# Side-chain swaps in a minibinder against ribosomal protein bL17

A lone histidine sits where a helix gives way to an exposed strand in the target, large ribosomal subunit protein bL17 from the Parcubacteria group. A 71-residue minibinder is modelled against this surface. All structures and changes in binding described here are computed, and none has been measured.

Target sequence: MRKLKKGKKFSRKRDQRRALLRNLSVELFSHGRIKTTEAKAKELRRFAEKFITTAKKGDLASRRRLLKFLPKKTVQKLFQEIAPRYAERKGGYTRIIKLEPRRSDSSKMALIELIK

Starting binder: MSDEDKAFALGDELSKVFGDLADIVIAYPEDPDKKYFIVAVAGGEVERFSEFEEFKEYVKKVIEEGRKANQ

Structure prediction before any mutation:
């Protein structure tokens, strides 16, 4: 089984967390808004904004770097749509909006979105 | 309890079995006519569900398979 198997993947917690945040960045770039825990949104913000900053450079080296981490479709969207949106902005490409704690366990929830 | 809240509760069940290696988020398409997606992220894999019941069945399957792998 290739998903959630017992074994080596569980022993590489840091690599798995980076893969998690990378995949969440893909979802944020694809849809513009996601709901998650506040802690995760803060981690995701740092990860996602670094990708945007790299895409803003606009050169071939930056595109090749992003393709090492992100799917081709996502990299295309970053270069063609997302990075141009923030050409005049030196950071703060996302916004975190705190939400009511969820009823099940009172976890702090947040919405993270790309600034329009 | 909304389907989104139920989805996060099921995500907590995943986390009890798999720890920090599994998580879920709710993604919102920009098109206002489109539903949200429940996105399950685990071990480098991503699954997206537009219906809560599909996500619920996925969680049951993954947890059952994970417990068998631990036997």
């Amino acid at each position: 089984m290739r998903k959630l198997k017992k074994g080596k993947k569980f022993s590489r917690k840091r690599d798995q967390r980076r893969a998690l945040l990378r995949n969440l960045s893909v979802e944020l770039f694809s849809h513009g808004r996601i709901k998650t825990t506040e802690a995760k949104a803060k981690e995701l913000r740092r990860f996602a904004e670094k990708f945007i900053t790299t895409a803003k450079k606009g050169d071939l080296a930056s595109r090749r770097r992003l393709l090492k981490f992100l799917p081709k479709k996502t990299v295309q969207k970053l270069f063609q749509e997302i990075a141009p949106r923030y050409a005049e902005r030196k950071g703060g490409y996302t916004r975190i909006i705190k939400l009511e704690p969820r009823r099940s366990d009172s976890s702090k929830m947040a919405l993270i979105e790309l600034i329009k | 309890m909304s389907d989104e809240d139920k989805a996060f509760a099921l995500g907590d069940e995943l986390s009890k079995v798999f720890g920090d290696l599994a998580d879920i988020v709710i993604a919102y398409p920009e098109d206002p006519d489109k539903k949200y997606f429940i996105v399950a992220v685990a071990g480098g894999e991503v699954e997206r569900f537009s219906e809560f019941e599909e996500f619920k069945e996925y969680v049951k399957k993954v947890i059952e398979e994970g417990r068998k792998a631990n036997q």

In the starting model, the binder's first strand pairs with target Arg33 and Lys35 through backbone hydrogen bonds, and its first helix lays Phe8 against target Lys35, Thr36, Arg102 and Met109. The histidine, target His31, meets binder Ala27 and Phe37. Each round makes swaps in the parent sequence, meaning the best binder so far.

Round 1. Our model estimates that N70Q leaves binding essentially unchanged. Binder Asn70, in the second helix, has no steady contact, and the longer glutamine only grazes target Arg2. Binder Val41 loses its contact with target Asn23 at no evident cost. The parent is kept.

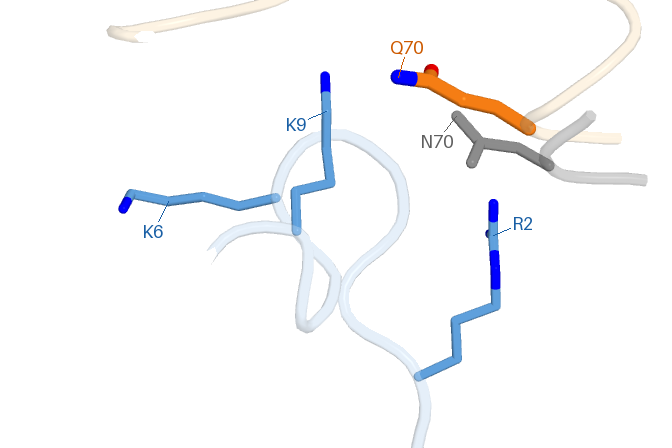
N70Q with target Arg2, Lys6 and Lys9; in the close-ups, the old side chain is gray, the new one orange and target residues blue. These views use one predicted model apiece and draw its polar contacts as dashes; the text follows the consensus of the predictions, so the two can differ.

Round 2. For binding the target, V25I is predicted to be on par with the parent. Binder Val25, on the first strand, rests against target Leu24, Ile34 and Thr36. Isoleucine keeps all three and also reaches target Glu27. This largely hydrophobic patch apparently accepts either branched side chain, and valine stays.

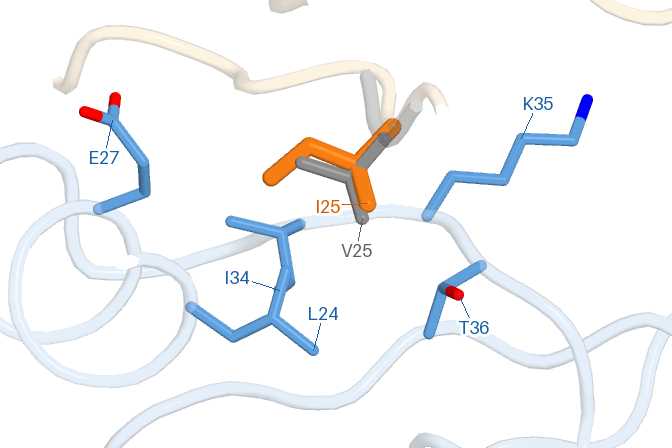
V25I with target Leu24, Glu27, Ile34, Lys35 and Thr36.

Round 3. A27I/F37Q pushes predicted binding sharply downward. Binder Ala27 and Phe37, on the first and second strands, both lie against target His31 in the parent, but the variant cannot be placed reliably. Isoleucine may crowd the histidine, or losing the aromatic ring may unsettle the sheet. Neither can be singled out, and both are discarded.

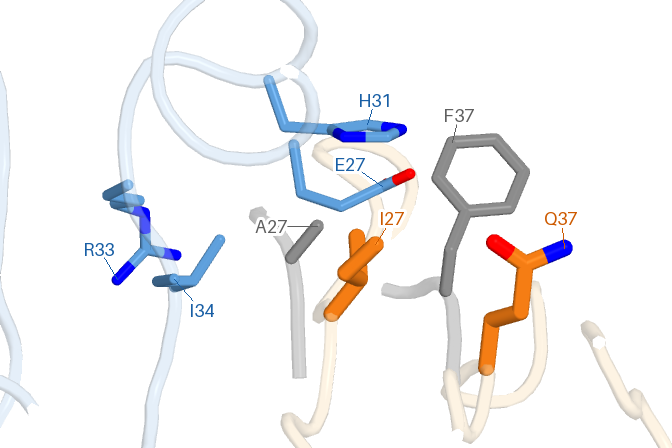
A27I/F37Q with target Glu27, His31, Arg33 and Ile34.

Round 4. Variant V62E is computed to bind about as tightly as the parent. Binder Val62, in the second helix, only brushes target Leu4. Glutamate lies against target Met1 and hydrogen-bonds to its backbone. A chain end is probably too mobile to reward such a contact, and the swap is not retained.

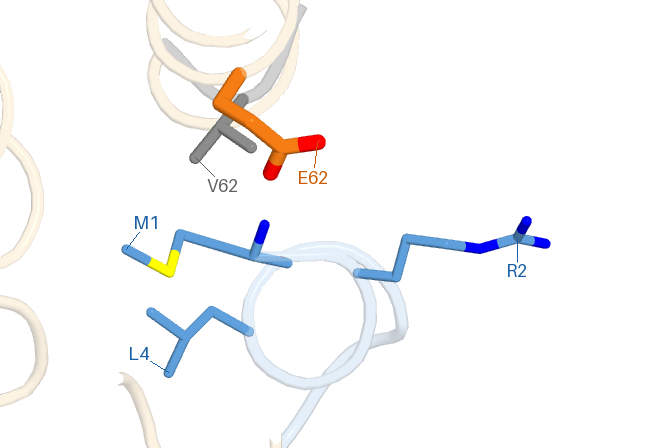
V62E with target Met1, Arg2 and Leu4.

Round 5. The L21D/P29W variant is predicted to bind less strongly than the parent. Both positions are in binder loops, with Leu21 against target Phe10 and Gln16 and Pro29 just reaching target His31. No dependable arrangement emerges for the variant. Charging a greasy contact and replacing a rigid proline with a bulky ring are both plausible causes. The parent stands.

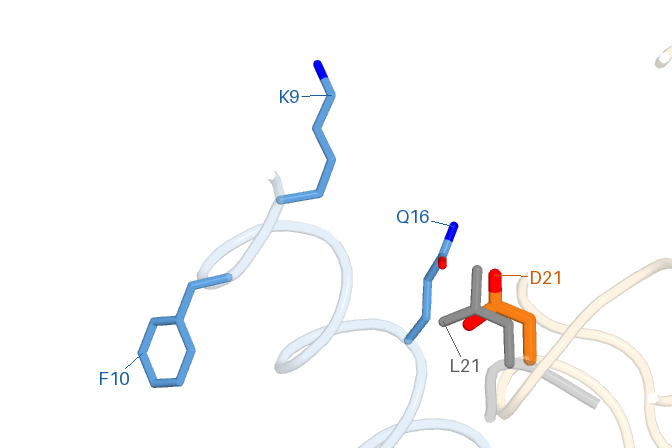
L21D with target Lys9, Phe10 and Gln16.

Round 6. For V41T, the modelled result is parity with the parent. Binder Val41, on the second strand, touches target Leu20 and Asn23. Threonine, similar in shape but more polar, keeps only Leu20, and the binder shifts on the target. The Asn23 contact again seems dispensable, and valine is kept.

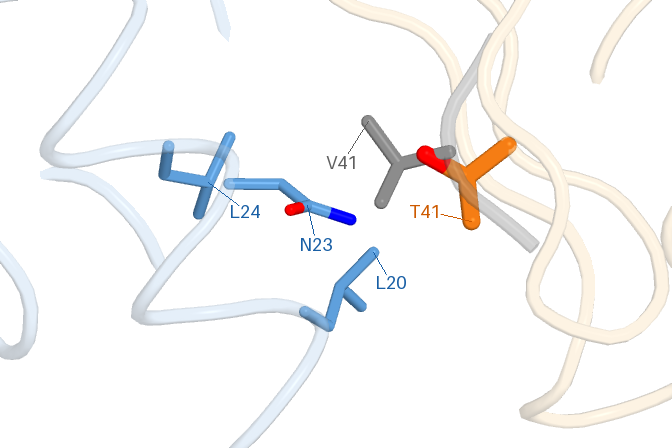
V41T with target Leu20, Asn23 and Leu24.

Round 7. Our model estimates that I24V/I26V/V46A boosts binding greatly. On the binder's first strand, residue 24 still skims target Thr36 and residue 26 keeps its backbone bond with target Lys35. Loop residue 46 moves from target Asn23 to Glu27. The whole binder resettles, bringing its Leu21 against target Lys13 and Arg17 and its Asp23 against target Lys40. Binder Tyr28, Phe37 and Val39 lose contact with target Ile34, His31 and Glu27, respectively. Smaller side chains may let the sheet seat better, though no single swap can be credited. All three enter the parent sequence.

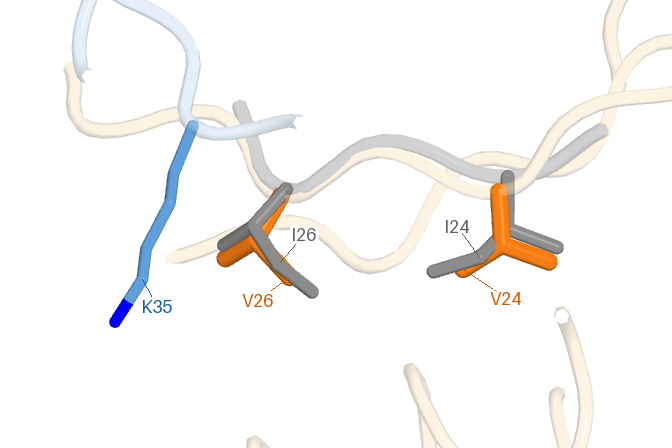
I26V and I24V with target Lys35.

Round 8. A9I/D33E/A46P presumably leaves the binder level with the parent in predicted binding. In the first helix, Ala9 hardly reaches target Arg102, whereas isoleucine rests on target Ser104. Binder loop residue 33 has no steady contact as either acid, and proline at 46 trades target Glu27 for Asn23. Binder Arg48 settles against target Glu27 but loses its hydrogen bond to His31. These changes may be minor or may cancel, and none is adopted.

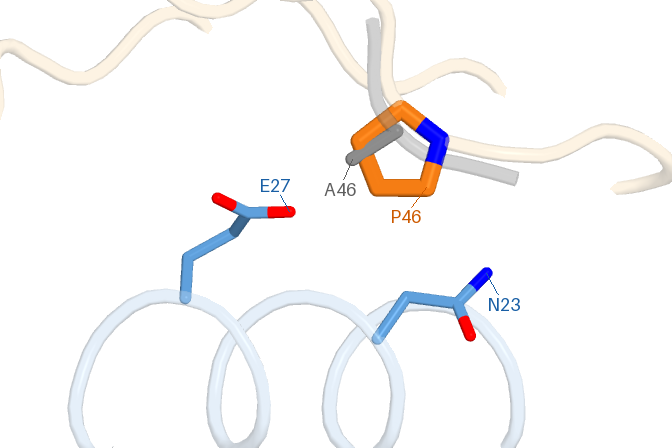
A46P with target Asn23 and Glu27.

Round 9. R48E moves predicted binding upward. Binder Arg48, on the third strand, forms a salt bridge with target Glu27 and both touches and hydrogen-bonds to target His31. Glutamate keeps the hydrogen bond but puts like charges together at Glu27, and binder Leu21 slips off target Lys13. These contacts do not explain the gain. One possibility is that a target so rich in lysine and arginine prefers a more negative partner. Glu48 is carried forward.

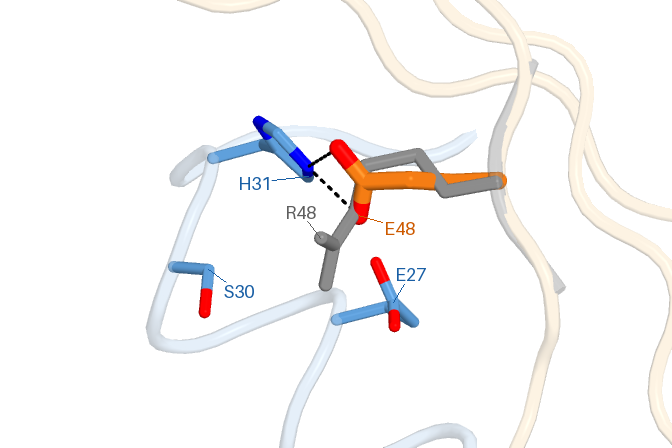
R48E with target Glu27, Ser30 and His31.

Round 10. Variant K34N is computed to be a looser binder than the parent. Neither lysine nor asparagine at this binder loop position holds a steady contact, so the interface offers no explanation. Since the swap removes a positive charge, it also shows that net charge alone is an unreliable guide. Lys34 stays.

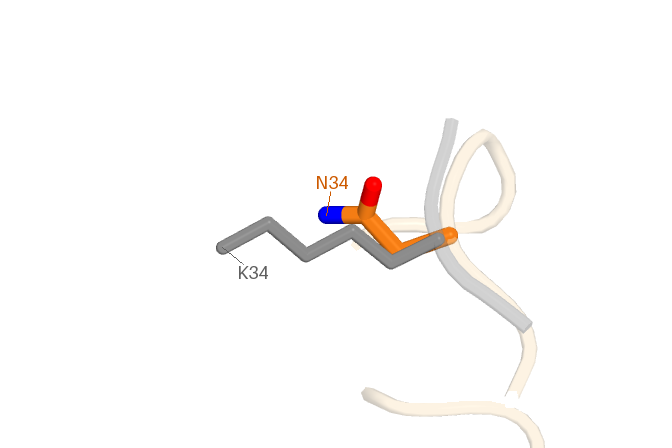
K34N, with no target residue close enough to be drawn.

Round 11. The D12E/Y36L variant is expected to bind less strongly than the parent. Binder Asp12, in the first helix, forms a salt bridge with target Arg102 near target Asp105. Glutamate keeps the bridge, presses against both residues and hydrogen-bonds to target Ser104. On the second strand, leucine touches target His31 as Tyr36 does. Binder Glu48 gains contact with target Glu27, but binder Phe8 loses its backbone hydrogen bond to target Arg102, and binder Asp23 leaves target Leu24. The longer acid or the missing ring could be responsible, and both swaps are dropped.

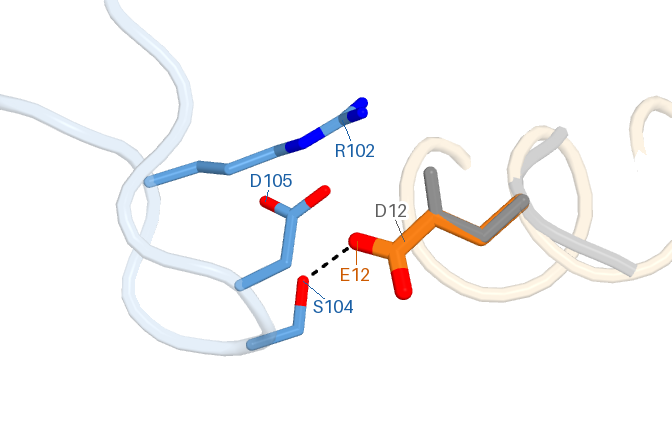
D12E with target Arg102, Ser104 and Asp105.

Round 12. For D23A/I38V, the modelled result is a gain over the parent. Binder Asp23, on the first strand, lies against target Leu24 and forms a salt bridge with target Lys40. Alanine gives up the bridge and only lightly meets target Leu20, Leu24 and Lys40. Second-strand residue 38 stays on target Glu27, while binder Leu21 regains target Lys13 and binder Glu48 closes on Glu27. Removing a charge from beside two leucines may outweigh the lost bridge, although I38V could equally contribute. Both join the parent sequence.

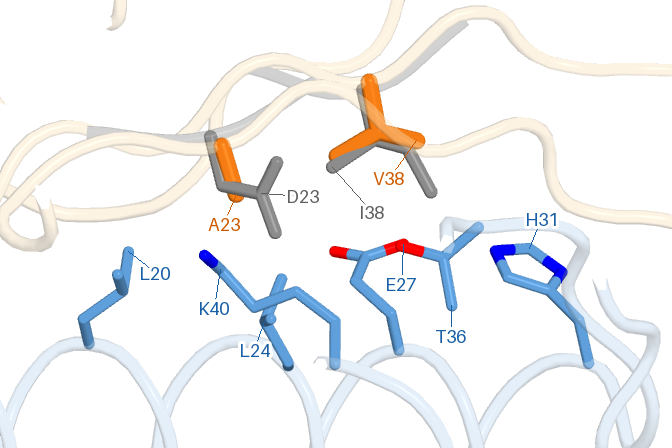
D23A/I38V with target Leu20, Leu24, Glu27, His31, Thr36 and Lys40.

Round 13. Our model estimates that L21I/G43P makes no real difference to binding. Binder Leu21 spans target Lys13, Gln16 and Arg17, whereas isoleucine keeps only Gln16. In another binder loop, Gly43 has no steady contact, proline skims target Gln16, Ala19 and Asn23, and neighboring Ala42 gains target Leu20. Losses in one loop may offset gains in the other. The parent is unchanged.

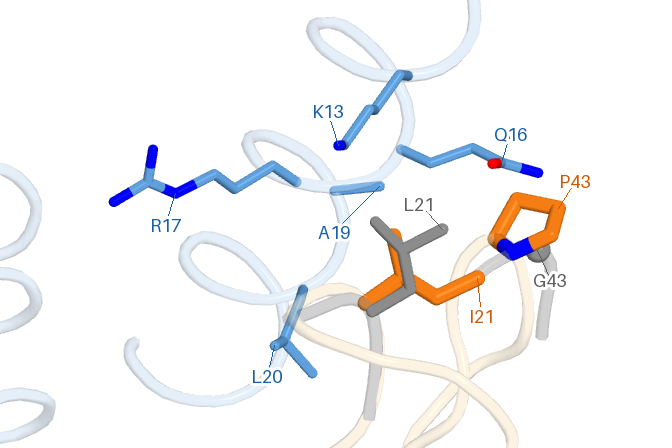
L21I/G43P with target Lys13, Gln16, Arg17, Ala19 and Leu20.

Round 14. Y28D/E48K is predicted to make the binder inferior to the parent. Binder Tyr28, on the first strand, covers target Arg33, Lys35 and Leu111. Aspartate keeps the backbone bond with Arg33 but abandons that surface for a hydrogen bond to target His31. Lysine at 48 restores a salt bridge to target Glu27 and loses the His31 bond. Among other shifts, binder Val25 leaves target Thr36 and binder Asp12 bonds to target Ser107. The new polar contacts seem not to repay the lost ring, the charge reversal at 48, or both. Neither swap is kept.

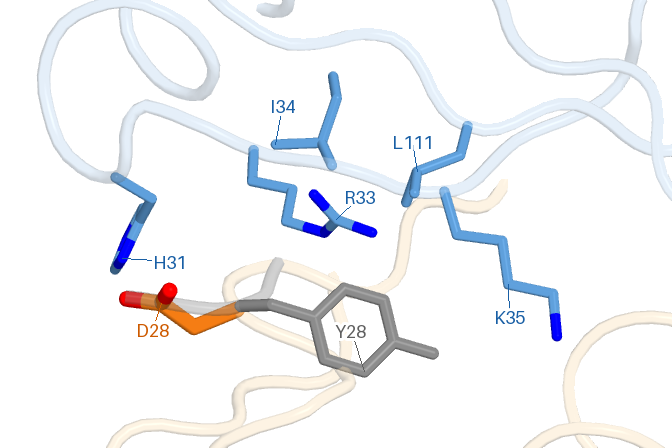
Y28D with target His31, Arg33, Ile34, Lys35 and Leu111.

Round 15. D20F/E48Q drives predicted binding steeply downward. Binder loop residue Asp20 lies against target Arg17, with a backbone hydrogen bond between them. Phenylalanine loses that bond and covers target Lys13 and Arg17, which binder Leu21 no longer touches. Glutamine at 48 still hydrogen-bonds to target His31 but leaves Glu27. The ring may displace the leucine, and removing two acids may reduce attraction to this basic target. Their shares are unknown, and the parent stands.

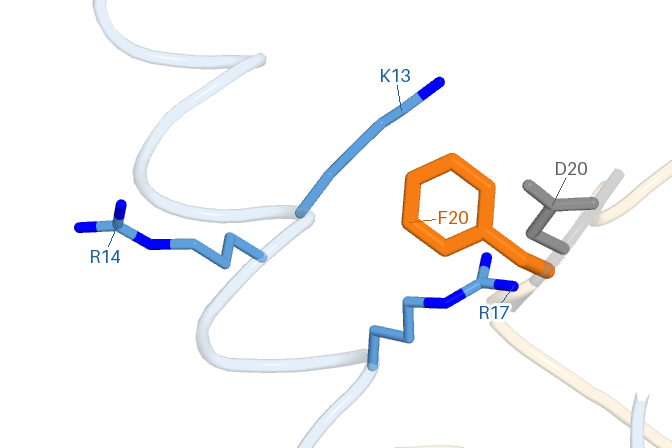
D20F with target Lys13, Arg14 and Arg17.

Round 16. Variant V26I/E30D comes out level with the parent in computed binding. Binder residue 26 pairs with target Lys35 through its backbone, which either side chain allows, and either acid at loop position 30 forms a salt bridge with target Lys116. Binder Glu48 moves against target His31. Restoring Ile26 without evident cost suggests that I26V was not the main source of the gain in round 7. The parent is kept.

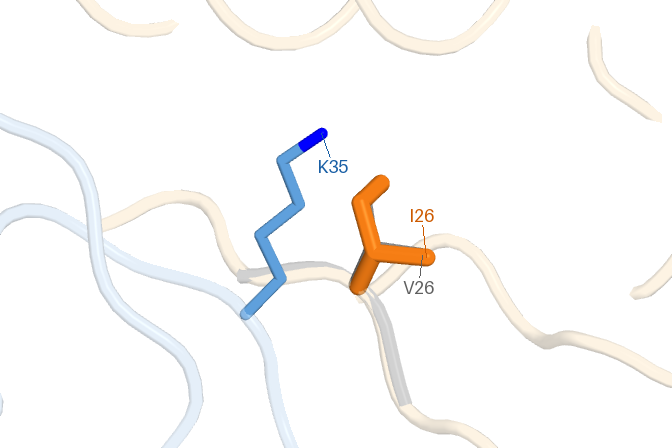
V26I with target Lys35.

Round 17. The Y36E variant is predicted to bind more weakly than the parent. Both tyrosine and glutamate at this second-strand position touch target His31, so the contact alone does not explain the loss. An aromatic ring may suit the histidine better or steady the binder's sheet, which would also fit the result with Y36L in round 11. Tyr36 stays.

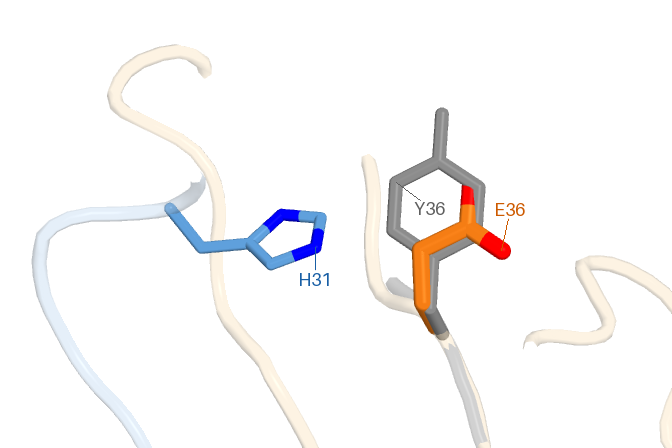
Y36E with target His31.

Round 18. For D20E/V24K/A27Q, the modelled result is a large loss relative to the parent. In the parent, binder Asp20 holds target Arg17, Val24 skims target Thr36, and Ala27 sits against target His31. The variant has no trustworthy placement. Longer polar side chains may disrupt the pairing strand or the loop before it. As in round 3, enlarging Ala27 accompanies a steep drop, though it is never tested alone. All three swaps are discarded.

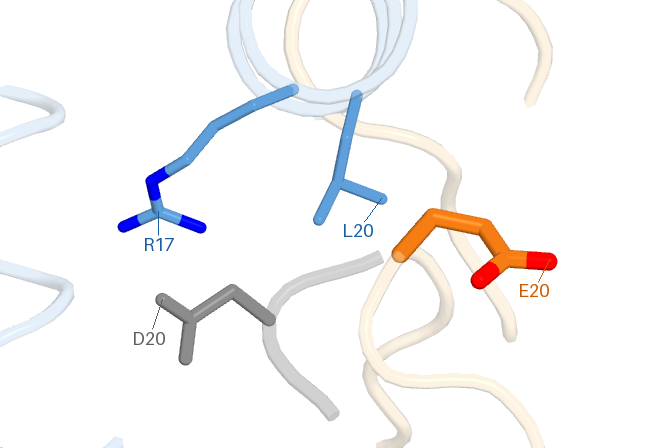
D20E with target Arg17 and Leu20, the variant laid onto the parent's pose.

The best design overall comes from round 12 and carries D23A/I24V/I26V/I38V/V46A/R48E. It is predicted to bind far better than the starting binder, with a confidently modelled interface.

Final binder: MSDEDKAFALGDELSKVFGDLAAVVVAYPEDPDKKYFVVAVAGGEAEEFSEFEEFKEYVKKVIEEGRKANQ

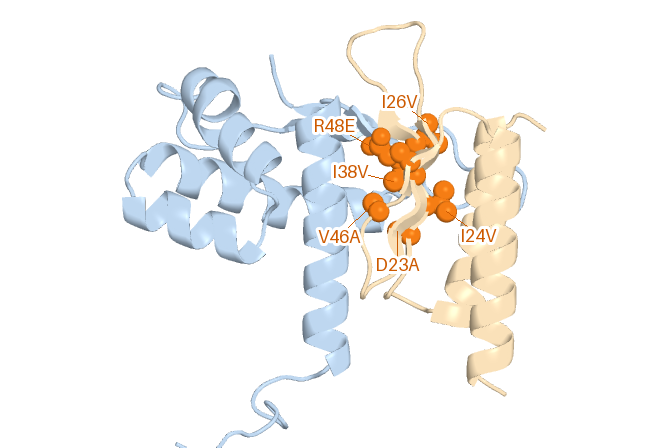
The final complex, with the target pale blue, the binder pale orange and side chains that differ from the start as orange spheres.

The predictions favor a binder whose first strand pairs with target Arg33 and Lys35 through backbone positions 28 and 26. A branched hydrophobic residue at 25 covers target Leu24, Ile34 and Thr36, and aromatic rings at 8 and 28 flank target Lys35. Around target His31, the favored binder has alanine at 27, tyrosine at 36 and glutamate rather than arginine at 48. Binder acids at 4, 12 and 30 meet target Lys35, Arg102 and Lys116, while binder Asp20 and Leu21 hold the helix bearing target Arg17. Compact side chains at binder positions 23, 24, 38 and 46 are favored, on the evidence of combined swaps only.

The predictions argue against replacing binder Tyr36 with glutamate or Lys34 with asparagine. Less directly, they disfavor enlarging Ala27, removing the Tyr28 ring, charging positions 21 or 24, and putting bulk at 20. Extra contacts with the target's N-terminus bring no computed benefit, and a salt bridge is not by itself a reason to keep a residue.